Interviewer: The target is the chloroplastic-like short-chain dehydrogenase TIC 32 from rosids.

Target sequence: EVTQGIDGTGFTAIVTGASSGIGAETTRVLALRGVHVIMAVRNVDAGRSVKEAILKELPSAKIDVMELDLSSMASVRKFVLDYQSSALPLNLLM

Starting nanobody, numbered sequentially: QVQLQESGGGLVQSGGSLRLSCAASRNISSFLFMGWYRQAPGNQRELVASIFHSGYTNYVDSVKGRFTISRDIAENTVYLQMNSLNPEDTAVYYCKGFELRRSSADTYWGKGTQVTVSS

Structure prediction before any mutation:
């Protein structure tokens, strides 16, 4: 026994830029640990494609996609309101 | 537009169980989440449980271990199994559906179903 894995069950993370290479890998690693990941992406279709690719490898992953354009104040405000409506905890923001 | 119809409420003794159903008038796969909220007289409507498109479930601490949210996507229905009920669970229970759009979001509420837990 070298190391015990960390169980992220019950935790929720927002990953911004989640359709990019680094964001996609961050999403995959968090989901592998059981974290509920909100992929906050500018292009929802691209985010869904990344989500589907991860699900092929990790069928039990809990990943949801929300639109977020960090260059748009309106988009940021809408995202915050939508997230608050979800009543999800926020344990990690990346 | 989406209509949400709750059923399954009623009067039950403390320690008892009820199963609530929320039937949606169309496909629920487009919702970011659906959930159950409750409102006791004089209180604000509060989250009880929610289920996301991904299947992720969220519960308020007071119901963890006693309530289970689930869904049947083919039947466009979300359920709340409520076990070990106590008088503090007495409330009107509302179904909520939350659907994201590109520039807006739609929130749908059912009319509510009364749950009364007698001591």
């Amino acid at each position: 026994e070298v190391t015990q894995g960390i169980d992220g069950t019950g935790f929720t993370a927002i990953v911004t830029g989640a359709s990019s290479g680094i964001g996609a890998e961050t999403t995959r690693v968090l989901a592998l640990r059981g974290v509920h990941v909100i992929m906050a992406v500018r292009n929802v279709d691209a985010g869904r494609s990344v989500k589907e690719a991860i699900l092929k490898e990790l069928p039990s992953a809990k990943i949801d996609v929300m639109e977020l354009d960090l260059s748009s104040m309106a988009s940021v405000r809408k995202f915050v309101l939508d997230y608050q409506s979800s009543a999800l905890p926020l344990n990690l923001l990346m | 537009q989406v209509q949400l119809q709750e059923s399954g409420g009623g009067l039950v003794q403390s320690g008892g169980s009820l199963r609530l159903s929320c039937a949606a008038s169309r496909n629920i796969s487009s919702f970011l989440f659906m959930g159950w909220y409750r409102q006791a007289p004089g209180n604000q409507r509060e989250l009880v449980a929610s289920i996301f498109h991904s299947g992720y479930t969220n519960y308020v601490d007071s119901v963890k271990g006693r309530f289970t949210i689930s869904r049947d996507i083919a039947e466009n229905t979300v359920y709340l199994q409520m076990n070990s009920l106590n008088p503090e669970d007495t409330a009107v229970y509302y179904c909520k559906g939350f659907e994201l759009r590109r520039s807006s979001a739609d929130t749908y509420w059912g009319k509510g179903t009364q749950v009364t837990v007698s001591s």

The structures are computed, so every binding effect is a prediction, not a measurement.

What do F98L, L100V and A105S do in the binder's CDR3 loop?

Designer: Originally, F98 rests on the target's helical D82 and S85, L100 meets target M66 and D82, and A105 grazes target K78 and D82. The variant is predicted to bind more tightly and becomes the template. L98 and V100 touch less, but binder S105 and K96 gain hydrogen bonds to target D82 and S85, respectively. Polar partners may suit this helix, though no mutation is isolated.

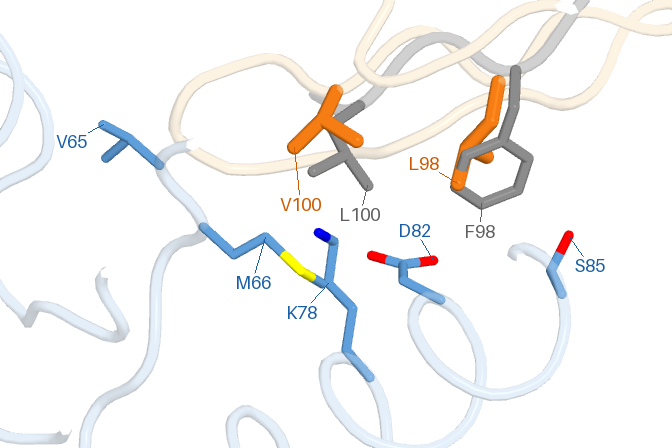
L100V and F98L near target M66, D82 and S85, with old side chains gray, new ones orange and target residues blue. Throughout, dashed lines are the polar contacts of just the one model drawn; the text follows the consensus of the predictions, so the two can differ.

Interviewer: What about F33V with S54N?

Designer: F33 in CDR1 lies against target S85 and S86. S54 in CDR2 contacts the target strand at K62 and I63, hydrogen-bonding to D64 through both backbone and side chain. This is a large predicted loss. No reliable pose emerges, so contacts cannot explain it.

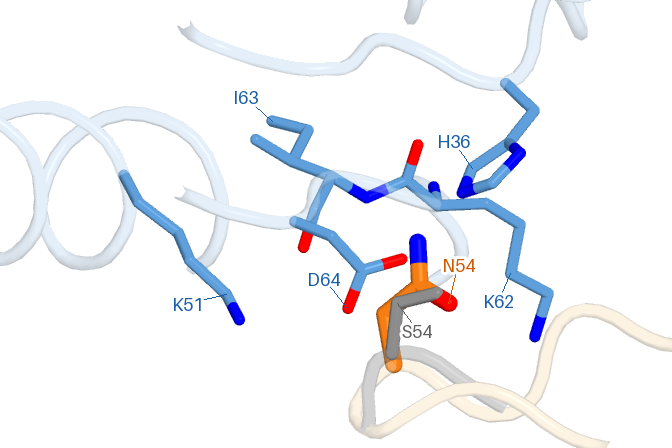
S54N overlaid on the earlier pose, near target K62, I63 and D64.

Interviewer: And G55F with Y56F?

Designer: In CDR2, G55 brushes target K62, while Y56 covers target H36, K62 and L88. The variant is a far poorer predicted binder, with no dependable placement. The loop may need glycine's flexibility or tyrosine's hydroxyl.

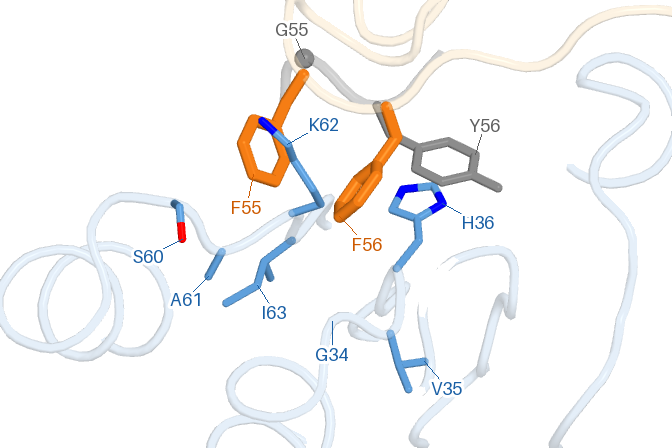
G55F and Y56F overlaid on the earlier pose, near target H36 and K62.

Interviewer: How does F33S fare alone?

Designer: Removing the ring that meets target S85 and S86 gives a predicted gain, and the template takes it. S33 only grazes target S86, but binder L98 now reaches S85 and S86, and binder S105 bonds to target K78. Binder Y37 and K96 lose their bonds to target S85. A smaller residue probably lets CDR3 settle differently against the helix.

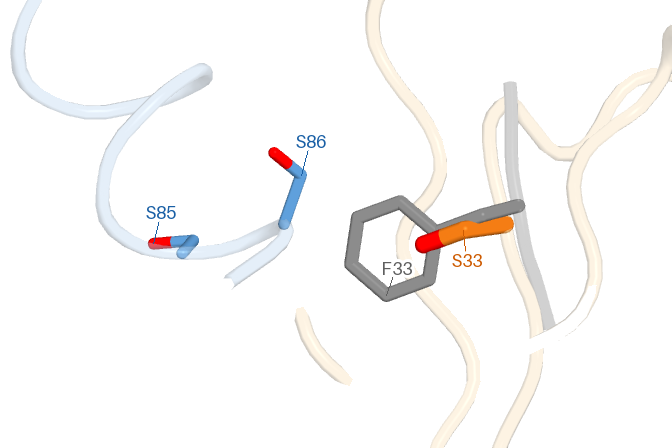
F33S beside target S85 and S86.

Interviewer: What happens with F52M and R101T?

Designer: F52 in CDR2 contacts target H36, S86 and L88, and R101 in CDR3 has a backbone hydrogen bond to target K78. Predicted binding is about unchanged, so the template stays. M52 trades target H36 for D64, while T101 keeps the backbone bond, which presumably needs no arginine.

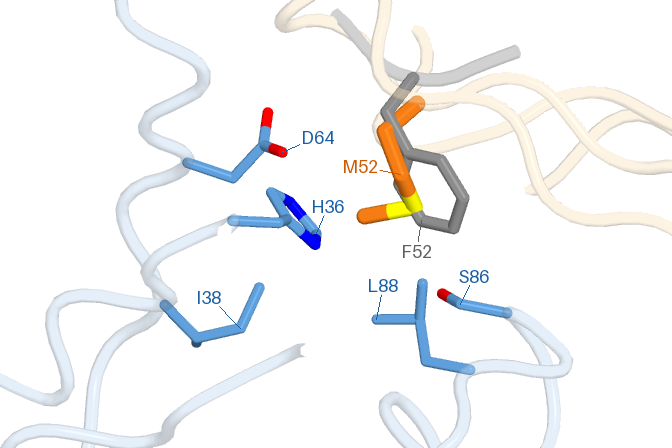
F52M among target H36, D64, S86 and L88.

Interviewer: And L98Y with V100F?

Designer: L98 lies on target S85 and S86, and V100 on target D82. The variant is predicted to bind far more weakly. Y98 hydrogen-bonds to D82 and F100 spreads over target M66, E67 and D82, but two rings together may crowd the helix.

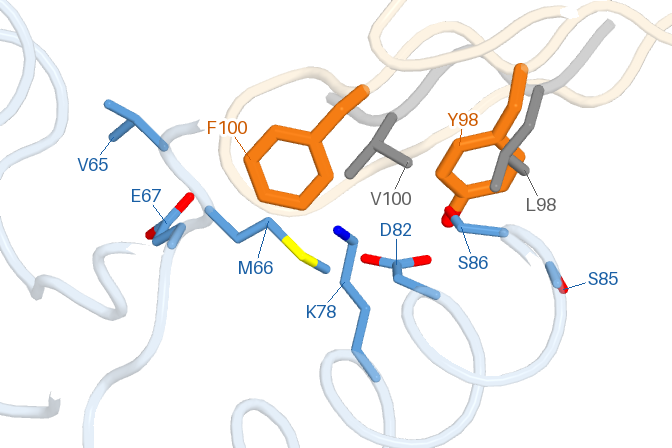
L98Y and V100F near target M66, E67 and D82.

Interviewer: What do S33K, S54K and R102Y do?

Designer: S33 skims target S86, S54 bonds to target D64, and R102 in CDR3 forms a salt bridge with target E67. A large predicted loss follows, without a trustworthy pose. The lysines may not fit, and tyrosine cannot supply arginine's charge.

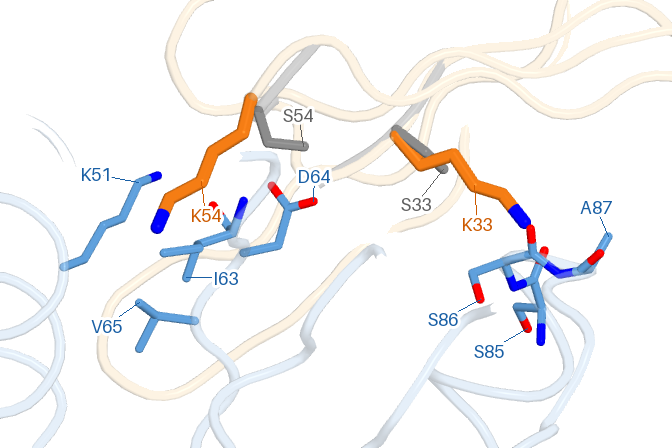
S33K and S54K overlaid on the earlier pose, near target D64 and S86.

Interviewer: Suppose F52M comes with H53Q?

Designer: F52 meets target H36, S86 and L88, while H53 lightly touches target K51 and D64. This is a better predicted binder and the new template. M52 contacts target D64, S86 and L88, Q53 grazes D64, and binder S33 and K96 gain bonds to target S86 and S85, respectively. Since F52M with R101T is neutral, Q53 may help indirectly, perhaps together with methionine.

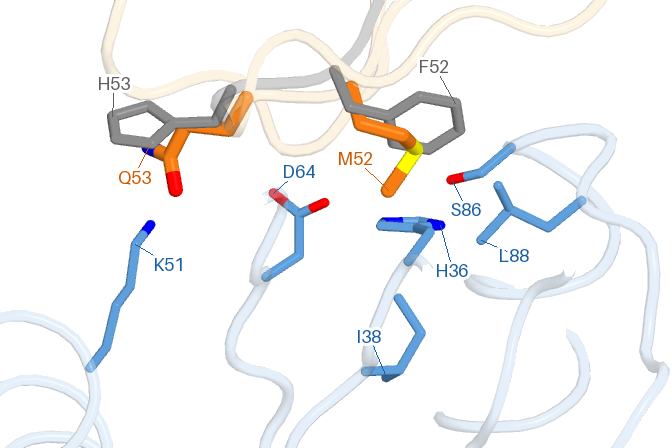
F52M and H53Q near target K51, D64, S86 and L88.

Interviewer: What about L98M and S104E?

Designer: L98 sits against target D82 and S85, and S104 just reaches target K78. The variant is a much poorer predicted binder. Both replacements keep those contacts, though binder K96 loses its bond to target S85. That explains little; the added negative charge might be unwelcome near this helix's aspartate.

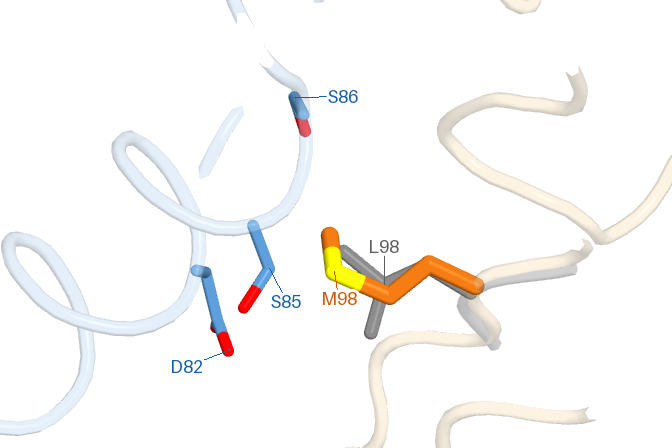
L98M beside target D82, S85 and S86.

Interviewer: How do R102K and S105Q fare?

Designer: R102 pairs with target E67, and S105 hydrogen-bonds to target K78 and D82. The result is a predicted loss. K102 keeps the salt bridge, but Q105 bonds to target D82 and S85, and binder S33 and K96 lose hydrogen bonds. The longer glutamine may disturb that polar network.

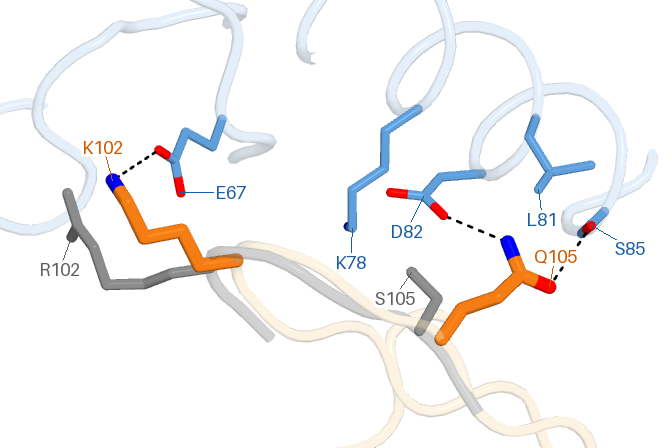
R102K and S105Q near target E67, K78, D82 and S85.

Interviewer: And N58R, L98F and S105E together?

Designer: N58 in CDR2 bonds to target A87's backbone, L98 touches target D82 and S85, and S105 links target K78 and D82. Predicted binding is far weaker. R58 and F98 preserve their predecessors' contacts, with R58 adding target P89. E105, however, replaces two-way hydrogen bonding with a negative charge beside D82, making repulsion the likeliest cause.

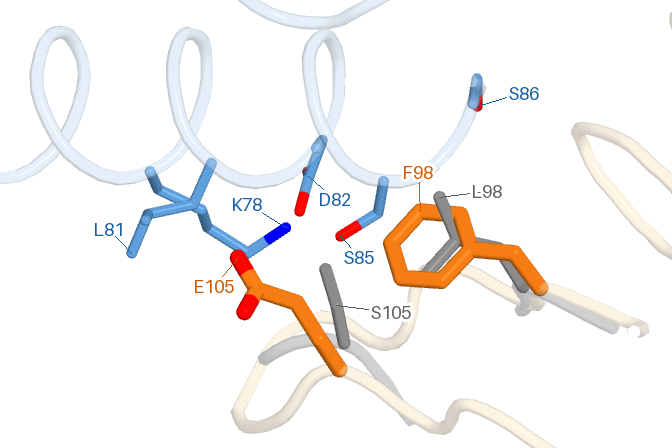
L98F and S105E near target K78, D82 and S85.

Interviewer: What does L32W do?

Designer: L32 in CDR1 leans on target M66. The variant is predicted to bind more weakly. Tryptophan adds target I38, D64 and V65 and bonds to target S86, but binder S33 and M52 lose their hold on S86. Its new contacts apparently displace more useful ones.

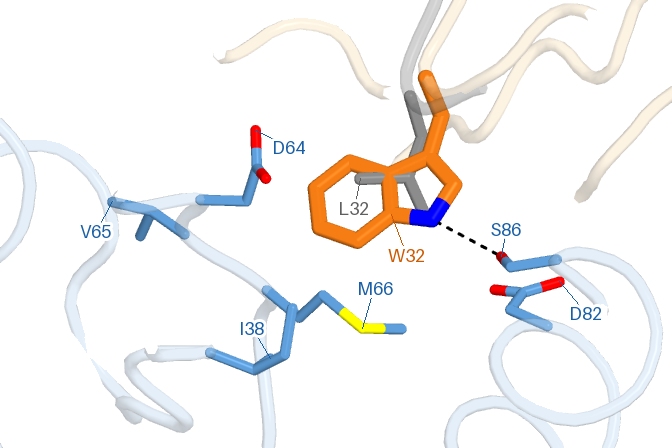
L32W among target I38, D64, M66 and S86.

Interviewer: What about S54W with N58M?

Designer: S54 hydrogen-bonds to target D64, and N58 to the backbone of target A87. The predicted loss is large, and the pose is uncertain. Both small polar side chains are gone, and tryptophan may be too bulky beside the strand.

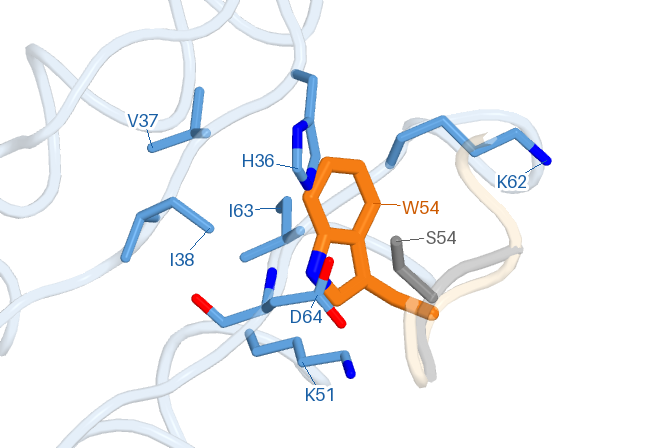
S54W overlaid on the earlier pose, near target K62, I63 and D64.

Interviewer: How about R101I, S104V and S105G?

Designer: R101 and S105 bond to target K78, which S104 grazes, and S105 also bonds to target D82. This is a far poorer predicted binder. I101 and V104 make no lasting contact, G105 merely brushes K78, and binder R102 loses its bridge to target E67. CDR3 seems to loosen without its polar anchors.

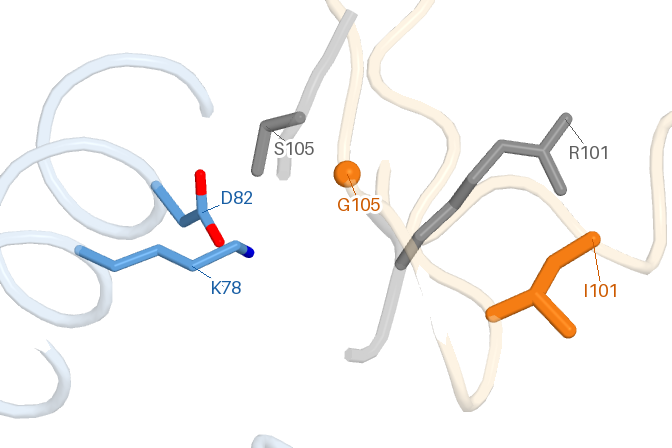
R101I and S105G near target K78 and D82.

Interviewer: And S54I by itself?

Designer: S54 lies along target K62 and I63 and bonds to D64. The variant is predicted to bind much more weakly. Isoleucine keeps the packing and backbone bond but loses the side-chain bond, while binder K96 and S105 lose bonds to target S85 and K78. This single mutation suggests that serine's hydroxyl, small size or both matter.

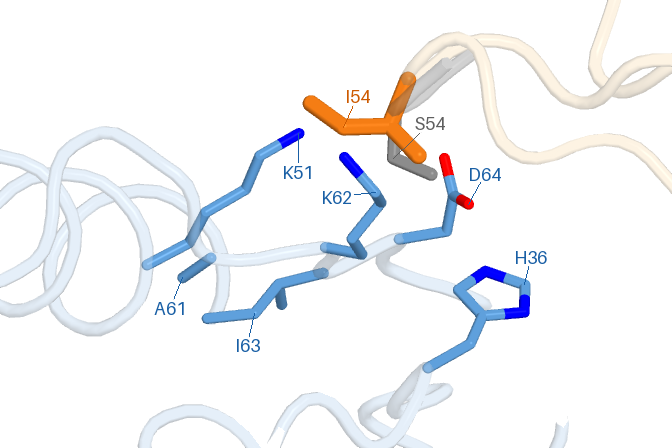
S54I beside target K62, I63 and D64.

Interviewer: What happens with L98F and S103T?

Designer: L98 contacts target D82 and S85, and S103 skims target K78. Predicted binding holds roughly level, and the template stays. Both replacements keep those contacts, although binder K96 loses its bond to S85. Phenylalanine looks tolerable here, which strengthens the suspicion against S105E in the earlier combination.

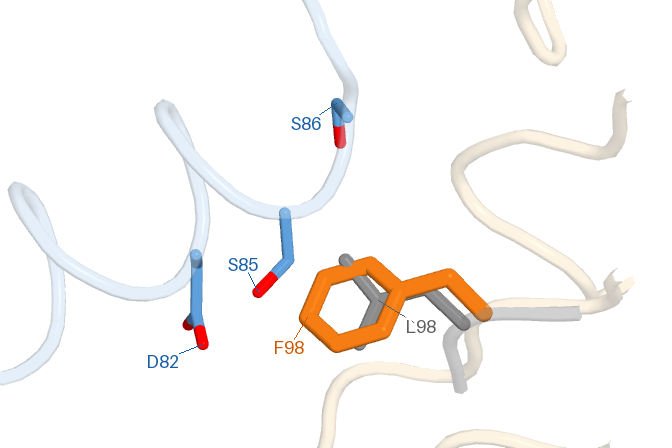
L98F beside target D82, S85 and S86.

Interviewer: What do L32F, S54H and G55K do?

Designer: L32 touches target M66, S54 holds the target strand from K62 to D64, and G55 grazes K62. The variant shows a large predicted loss. F32 adds target D64 and S86, but H54 bonds to target K51 instead, and K55 only brushes target P59. CDR2 has probably slipped from its place on the strand.

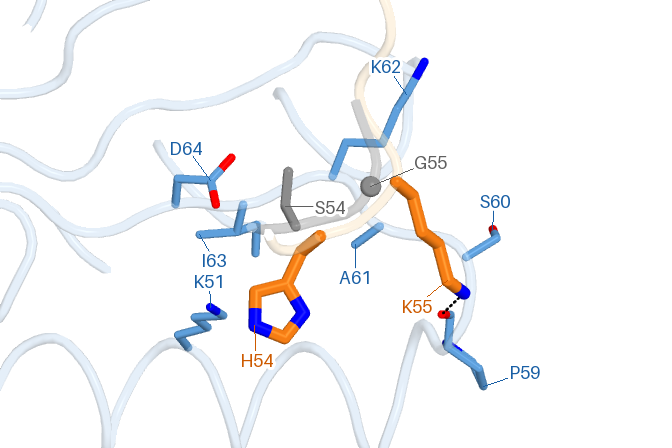
S54H and G55K near target K51, P59, K62 and D64.

Interviewer: Which design is best overall?

Designer: The template carrying F33S, F52M, H53Q, F98L, L100V and A105S. It is predicted to bind far more tightly than the start, with a confidently modeled interface.

Its sequence: QVQLQESGGGLVQSGGSLRLSCAASRNISSFLSMGWYRQAPGNQRELVASIMQSGYTNYVDSVKGRFTISRDIAENTVYLQMNSLNPEDTAVYYCKGLEVRRSSSDTYWGKGTQVTVSS

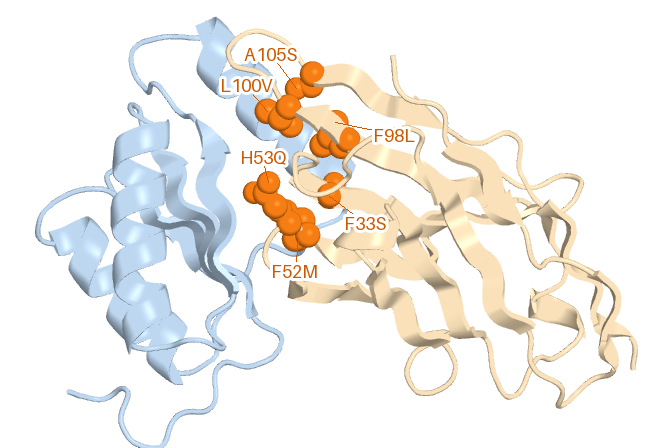
The final complex, with target pale blue, binder pale orange and side chains that differ from the start as orange spheres.

Interviewer: What does this target want from a binder?

Designer: The predictions favor small hydrogen-bonding residues at close contacts: binder S54 against target D64, S105 against target K78 and D82, and S33 against target S86.

Around these they favor moderate hydrophobic side chains: binder L32 on target M66, M52 on target S86 and L88, and L98 and V100 on the helix at D82. Binder Y56 covers target H36, K62 and L88, while binder N58, K96 and R102 supply polar links to target A87, S85 and E67, respectively.

They disfavor enlarging binder position 54, tryptophan at 32, and paired rings at 98 and 100. Replacing binder G55 or putting glutamate at 104 or 105 also looks risky, though that evidence comes only from combined mutations.